# Side-chain swaps in a minibinder against a bacterial META domain-containing protein

The surface that the binder covers on its target, a bacterial META domain-containing protein, is built from β-strands, their neighbouring loops and a short stretch of helix. Valines, leucines and threonines lie along the strands, accompanied by arginines, a glutamine and a serine, while the loops and helix supply aspartates.

Target sequence: MLALSSAGAAPARMHPLHTTLTQVTYEGGAATLWVRAFADDFARGVAAHHGPAGTDPTLAYLGGSVGVWDRSGRRVGLTGCGRRVSDNLRWFCLRAPAPHGLTGMRLLVSLQFAVYDDQVNVVQVDAGGRRNSLLFVSGDTPKRLP

Starting binder sequence: MKKLSDVESSPEEREFLTGLLDIGEGRESGLKPFSPSEISRAAKTALELYKSGDPEAALELAREILKILRKRQ

Backbone model:
Amino acid sequence: MLALSSAGAAPARMHPLHTTLTQVTYEGGAATLWVRAFADDFARGVAAHHGPAGTDPTLAYLGGSVGVWDRSGRRVGLTGCGRRVSDNLRWFCLRAPAPHGLTGMRLLVSLQFAVYDDQVNVVQVDAGGRRNSLLFVSGDTPKRLP
Amino acid sequence: MKKLSDVESSPEEREFLTGLLDIGEGRESGLKPFSPSEISRAAKTALELYKSGDPEAALELAREILKILRKRQ
Repeated sequence: MLALSSAGAAPARMHPLHTTLTQVTYEGGAATLWVRAFADDFARGVAAHHGPAGTDPTLAYLGGSVGVWDRSGRRVGLTGCGRRVSDNLRWFCLRAPAPHGLTGMRLLVSLQFAVYDDQVNVVQVDAGGRRNSLLFVSGDTPKRLP
Repeated sequence: MKKLSDVESSPEEREFLTGLLDIGEGRESGLKPFSPSEISRAAKTALELYKSGDPEAALELAREILKILRKRQ
């Protein structure tokens, strides 16, 4: 069998598992979400995401792929609060208003679901003196924040 | 800090997570059927969860990883 490797694509046998990590904290009536993604995975997600013209593609992708809903089921707006680069990782800060705390709110982290069928998005919620986790895989719907 | 022994799990799950944590630390691992390069990024995430004092999250991730790897075979 003639095996031809395409340039710029990893062979199936070397395909890494895809994860992100989102760390959620709560202070002062707002949730802060620090999203950590691998740079190459995130770049592919951004490239596949077709956000509104004239918007920052990174913020458009984050805003479309990280959803926060209030107690009434309304999606709340997210604002950017910082970005950091570390080796092959990218960190993005998002902030959501949460004037009544996190209880009753819902979260969805759907980063890279459009480009990887084996994506796992992990969330740590550190609020109220407790630490809880959520896991998102393709097809999941928003989950209640603890 | 909560320990892995405090979390309900099967021997297979604990062995897999232990291997993931070794890979995340850059140590040799007993995970023979799976390539370290395939799982190194997920292992780094699992290690971060574990070191942050969240062994339940690390185990939940390990379970999902194991499910994915079995499906690939």

All structures and changes in binding described here are computed, and none is measured.

The 73-residue binder meets this surface mainly through helices 2 and 3. Binder I39, A42, I65, I68 and L69 gather around target L17, while binder L49 and L61 rest on the strands. Salt bridges join binder R41 to target D40 and D41, binder E48 to target R36, and binder R72 to target D118. Each step applies a set of swaps to the best binder so far, called the incumbent.

## Step 1: A42S and L69F

For A42S with L69F, the model expects binding to hold roughly steady. On helix 2, binder A42 lies against target L17, whereas serine only grazes target L17 and T19. On helix 3, phenylalanine takes over the leucine's contact with target L17, so its larger ring finds no new partner. Neither swap is kept.

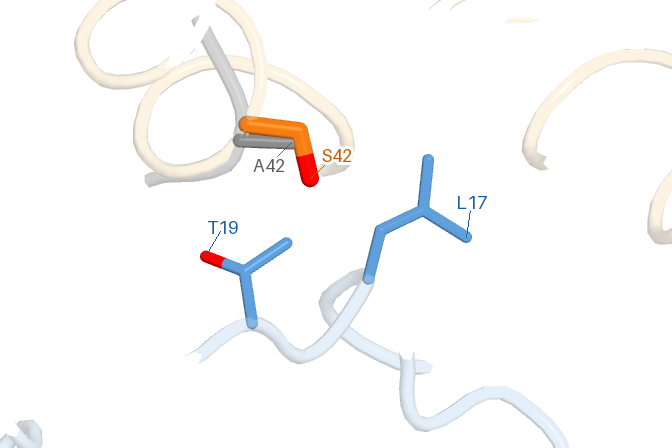
A42S beside target L17 and T19, with the old side chain in gray, the new one in orange and target residues in blue. These views use one predicted model apiece and draw its polar contacts as dashes; some don't hold up in repeat predictions, and the text doesn't count them.

## Step 2: T45L and A57T

The T45L and A57T variant is predicted to enhance affinity. Binder T45, on helix 2, hydrogen-bonds to target T19 and R36; leucine trades these bonds for packing against target T19, L21 and V122. On helix 3, binder A57 scarcely reaches target S133, while threonine rests against it and forms a hydrogen bond.

Burying nonpolar strand surface plausibly outweighs the losses, which include the hydrogen bond from binder S52 to target Q124, but the contributions of the two swaps cannot be separated. Both enter the incumbent.

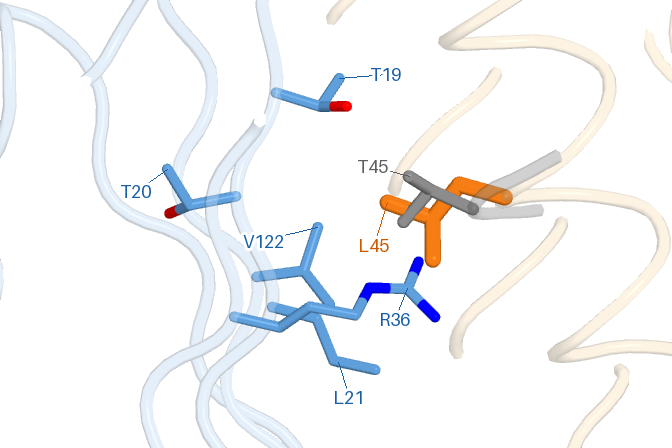
T45L among target T19, L21, R36 and V122.

## Step 3: S35R, A42G and L45K

With S35R, A42G and L45K, the complex is expected to be far less stable, and no reliable pose emerges. Binder S35 is a loop residue without a steady partner, but A42 touches target L17, and binder L45 covers target T19, L21 and V122. Lysine would bring charge onto that largely nonpolar patch, and glycine may destabilize helix 2. The incumbent stands.

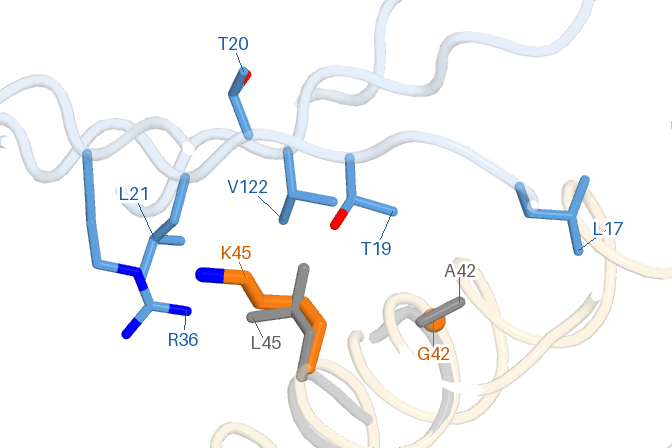
L45K and A42G laid onto the incumbent's pose, near target L17, T19, L21 and V122.

## Step 4: S37E and E38M

The binder is altered by S37E and E38M, both on helix 2, and its modelled grip stays about the same. Binder S37 has no lasting contact, and glutamate merely brushes target P16. Binder position 38 hydrogen-bonds to target L17 backbone to backbone, which methionine does just as glutamate did. Binder I68 slips off target L17. The swaps are not retained.

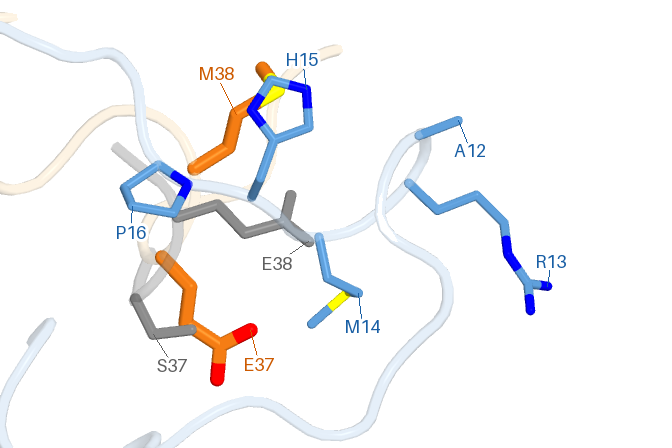
E38M and S37E beside the target stretch from A12 to P16.

## Step 5: E38M, L61F and E64T

Together, E38M, L61F and E64T leave predicted binding essentially unchanged. Binder M38 keeps the backbone bond and adds contact with target M14. On helix 3, phenylalanine extends the reach of position 61 from target V120 to T19, V122 and L135 as well, while threonine at binder position 64 retains target V120 but releases L135.

Hydrogen bonds from binder E60 to target S133 and from binder R72 to the target H15 backbone disappear, perhaps offsetting the wider packing. The incumbent remains.

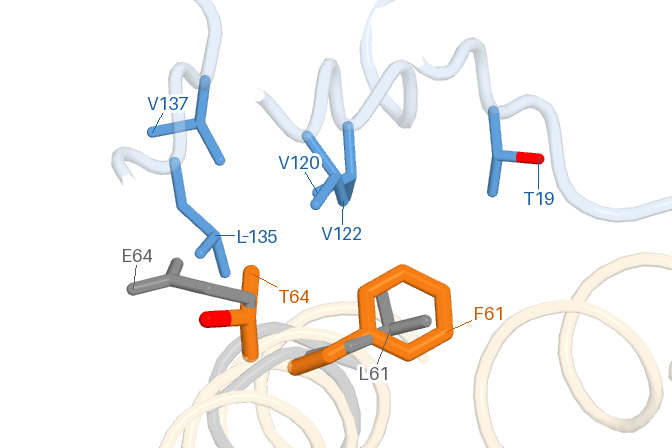
L61F and E64T facing target T19, V120, V122, L135 and V137.

## Step 6: L61E and R72K

Edited by L61E and R72K, the binder is predicted to bind far less strongly and cannot be placed with confidence. Binder L61 rests on target V120, while binder R72 engages target H15 and D118. Lysine preserves the positive charge, so burying a carboxylate against valine is the likelier cause, though the pair does not isolate it. Both swaps are dropped.

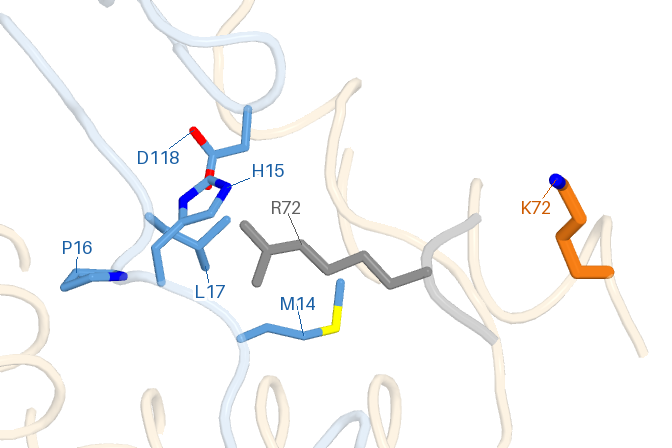
R72K laid onto the incumbent's pose, near target H15, L17 and D118.

## Step 7: A42M and L61R

For A42M with L61R, the model expects binding to fall steeply, and it gives no dependable pose. Arginine would put charge where binder L61 meets target V120, suggesting, with step 6, that neither sign suits this site. Methionine may also crowd the space between binder position 42 and target L17. The incumbent is unchanged.

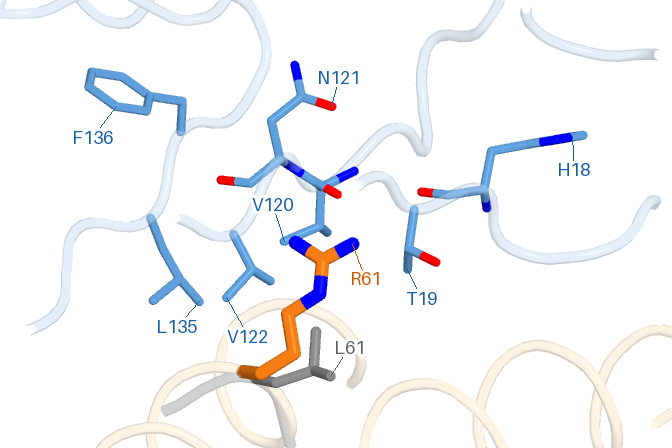
L61R laid onto the incumbent's pose, near target T19, V120, V122 and L135.

## Step 8: A42L and Q73M

The A42L and Q73M variant greatly reduces computed affinity and is discarded. Leucine keeps the alanine's contact with target L17 and adds target T19, while the binder's terminal residue has no steady contact before or after. These contacts do not explain the loss. One possibility is that position 42 has too little room to hold a large side chain without strain.

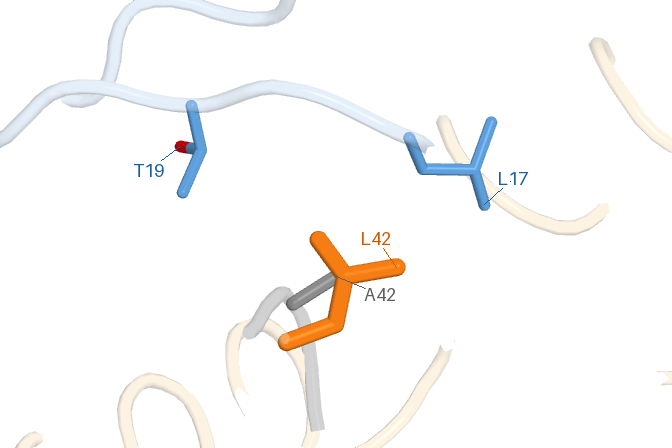
A42L beside target L17 and T19.

## Step 9: P33A, E38M and L61W

Once the binder acquires P33A, E38M and L61W, the complex is predicted to be much less stable, and its geometry becomes uncertain. Binder P33 lies in a loop with no regular target contact, and E38M has already appeared in neutral variants. Suspicion therefore falls on tryptophan, which may be too bulky for the leucine's place on target V120, although losing proline could alter the loop. Nothing is carried forward.

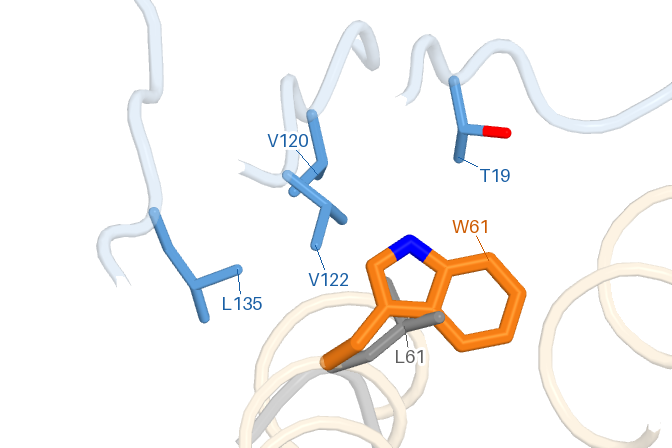
L61W with target T19, V120, V122 and L135.

## Step 10: T57S and L61W

T57S and L61W greatly loosen the binder's modelled grip, again leaving no trustworthy pose. Serine retains a hydroxyl but lacks the methyl group of binder T57, which lies against target S133. Tryptophan is common to this step and the previous one, strengthening the inference that it overfills the site by target V120 where phenylalanine fits. The incumbent stays.

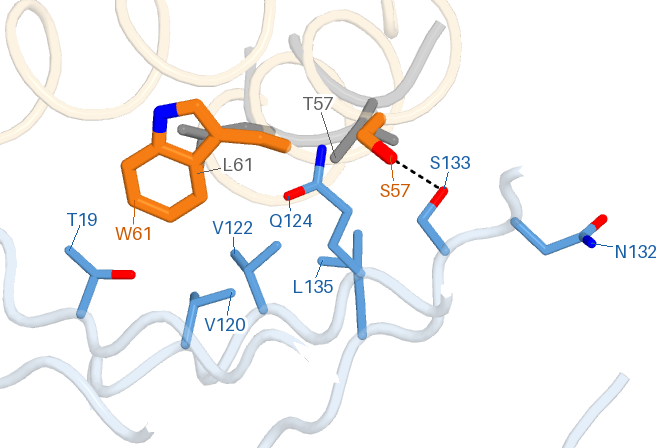
L61W and T57S with target V120, V122, S133 and L135.

## Step 11: D6E, E38M and E64T

D6E, E38M and E64T strengthen predicted binding, and all three join the incumbent. The contacts offer little explanation. Binder loop position 6 has no steady partner either way, position 38 keeps its backbone bond to target L17, and binder T64 touches target V120 and L135 as glutamate did. Binder E60 loses its hydrogen bond to target S133.

Removing a charge beside nonpolar residues may help at position 64. However, the neutral step 5 also contains E38M and E64T, so either L61F masks a benefit there or D6E contributes here.

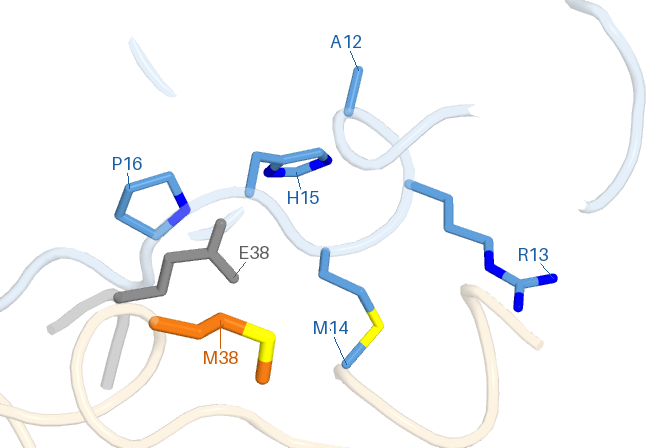
E38M beside target R13, M14, H15 and P16.

## Step 12: L69M and R72N

With L69M and R72N, the binder is expected to bind about as strongly as before. Binder L69 touches target L17, whereas methionine only skims target M14. Binder R72, which in this incumbent hydrogen-bonds to target H15 and pairs with target D117, gives way to an asparagine that hardly reaches target R13. These contacts at the end of helix 3 thus appear to contribute little. Neither swap is adopted.

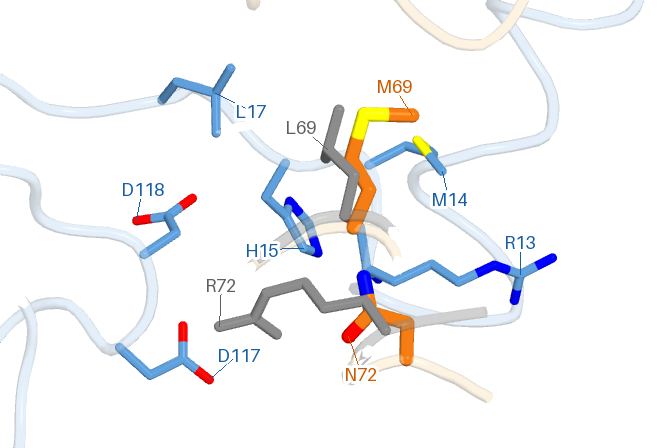
R72N and L69M near target R13, M14, H15, L17 and D117.

## Step 13: M38E, S52E and R72K

For M38E, S52E and R72K, the model anticipates little change in binding. The backbone bond from binder position 38 to target L17 persists. On helix 2, S52E replaces a backbone hydrogen bond to target R131 with a salt bridge and adds a hydrogen bond to target Q124. Binder K72 lets go of target H15 but pairs with target D117 and D118.

Exposed salt bridges often barely repay the cost of shedding water, which may apply here. The tolerance of lysine also points back to L61E in step 6. The incumbent is retained.

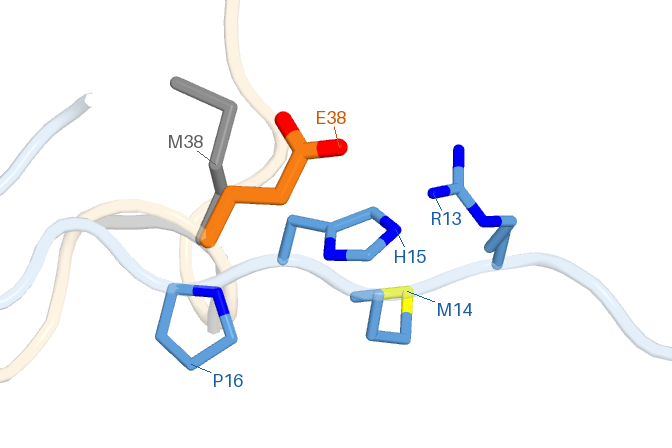
M38E beside target R13, M14, H15 and P16.

## Step 14: A42L and E48W

The A42L and E48W variant is predicted to reduce affinity sharply, with no convincing pose. In the incumbent, binder A42 just brushes target T19, and binder E48, also on helix 2, forms a salt bridge with target R36. Tryptophan cannot maintain that pairing. Leucine at position 42 again accompanies a large loss, so either swap could be responsible, and both are set aside.

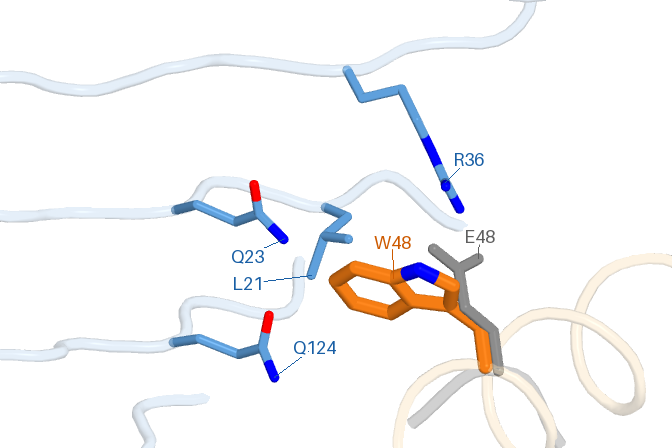
E48W laid onto the incumbent's pose, near target L21, Q23, R36 and Q124.

## Step 15: L49T, I65Y and I68W

Given L49T, I65Y and I68W, the modelled complex is less stable. Binder L49 lies against target Q124, while the shorter threonine makes only glancing contact with target V122 and Q124. On helix 3, tyrosine keeps the isoleucine's contact with target L17, adds target T19 and V120, and hydrogen-bonds to the target H18 backbone. Tryptophan retains target D118 and adds target M14.

The pose shifts, suggesting that the large rings gain their contacts by displacing the binder. The incumbent stands.

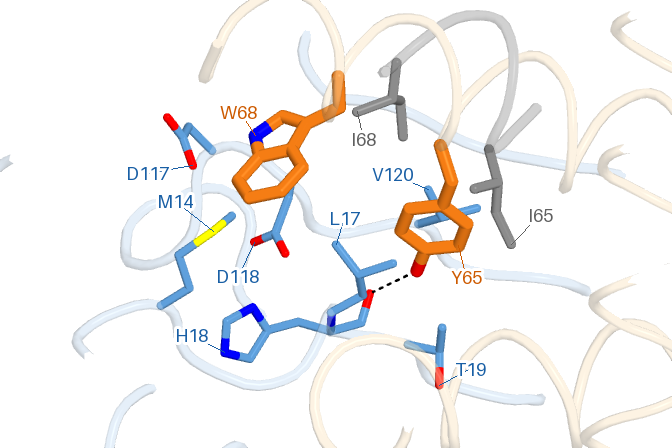
I68W and I65Y among target M14, L17, H18, T19, D118 and V120.

## Step 16: I39L and T57M

The binder takes on I39L and T57M, and its predicted grip tightens. Binder T57 touches only target S133, whereas methionine spreads across target V122, S133, L134 and L135. On helix 2, I39L lightens the contact with target L17. Elsewhere, binder R41 reaches target P16, binder L49 regains target V122, and binder S52 replaces D54 in hydrogen-bonding to target Q124.

A flexible, nonpolar chain lying across the strands is a plausible source of the gain, although T57M is not tested alone. Both swaps pass into the incumbent.

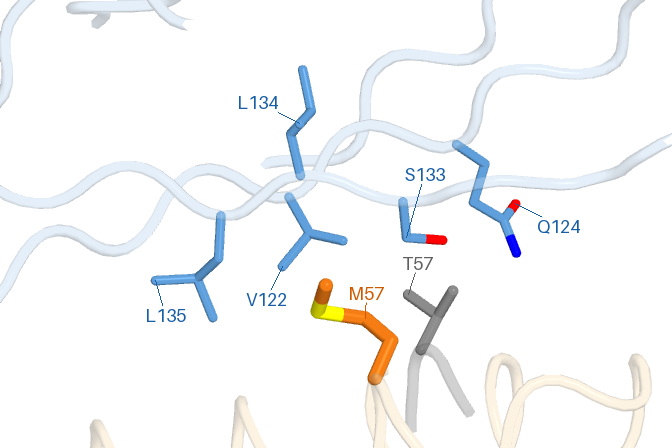
T57M with target V122, Q124, S133, L134 and L135.

## Step 17: E60L and L69P

E60L and L69P weaken computed binding. Binder position 60 touches target L135 as either glutamate or leucine, but binder L61 loses its own contact there. Proline gives up the contact between binder L69 and target L17. Since methionine also gives it up in the neutral step 12, distortion of helix 3 by proline seems a better explanation, though E60L may contribute. Neither is kept.

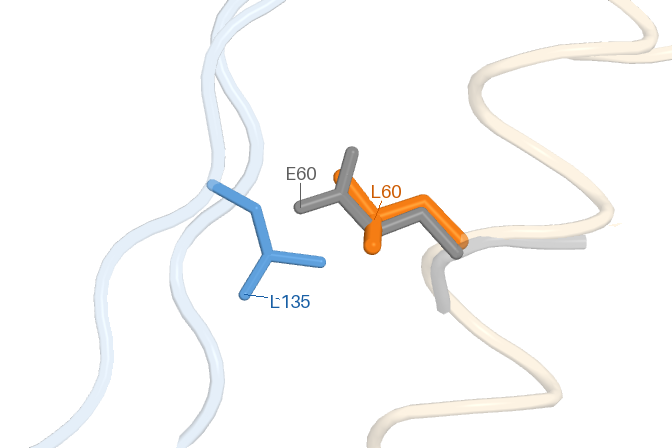
E60L beside target L135.

## The resulting design and its interface

The best design is the incumbent from step 16, which differs from the start by D6E, E38M, I39L, T45L, A57M and E64T. It is predicted to bind far better than the starting binder, through a confidently modelled interface.

Final binder sequence: MKKLSEVESSPEEREFLTGLLDIGEGRESGLKPFSPSMLSRAAKLALELYKSGDPEMALELARTILKILRKRQ

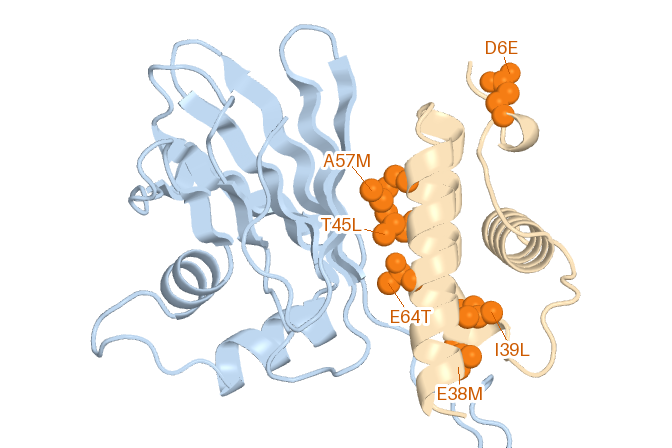
The final complex, with the target in pale blue, the binder in pale orange and side chains that differ from the start as orange spheres.

The predictions favor medium-sized nonpolar side chains over the target's strands: binder L45 on target T19, L21 and V122; binder L49 on target V122 and Q124; binder M57 across target V122 and S133 to L135; and binder L61, flanked by the uncharged T64, on target V120 and L135.

Around this core, the favored design keeps complementary polar groups. Binder R41 pairs with target D40 and D41, binder E48 pairs with target R36, and binder S52 and D54 hydrogen-bond to the strands. Binder position 38 bonds through its backbone and accepts glutamate or methionine, while position 72 tolerates lysine or asparagine.

Because the swaps come in groups, the cautions are inferences. The predictions favor keeping alanine or serine at binder position 42 and avoiding charge at 45 or 61, tryptophan at 48 or 61, paired large aromatics at 65 and 68, and proline within helix 3. They appear to reward side chains that fit the available space more than those that simply touch more of the target.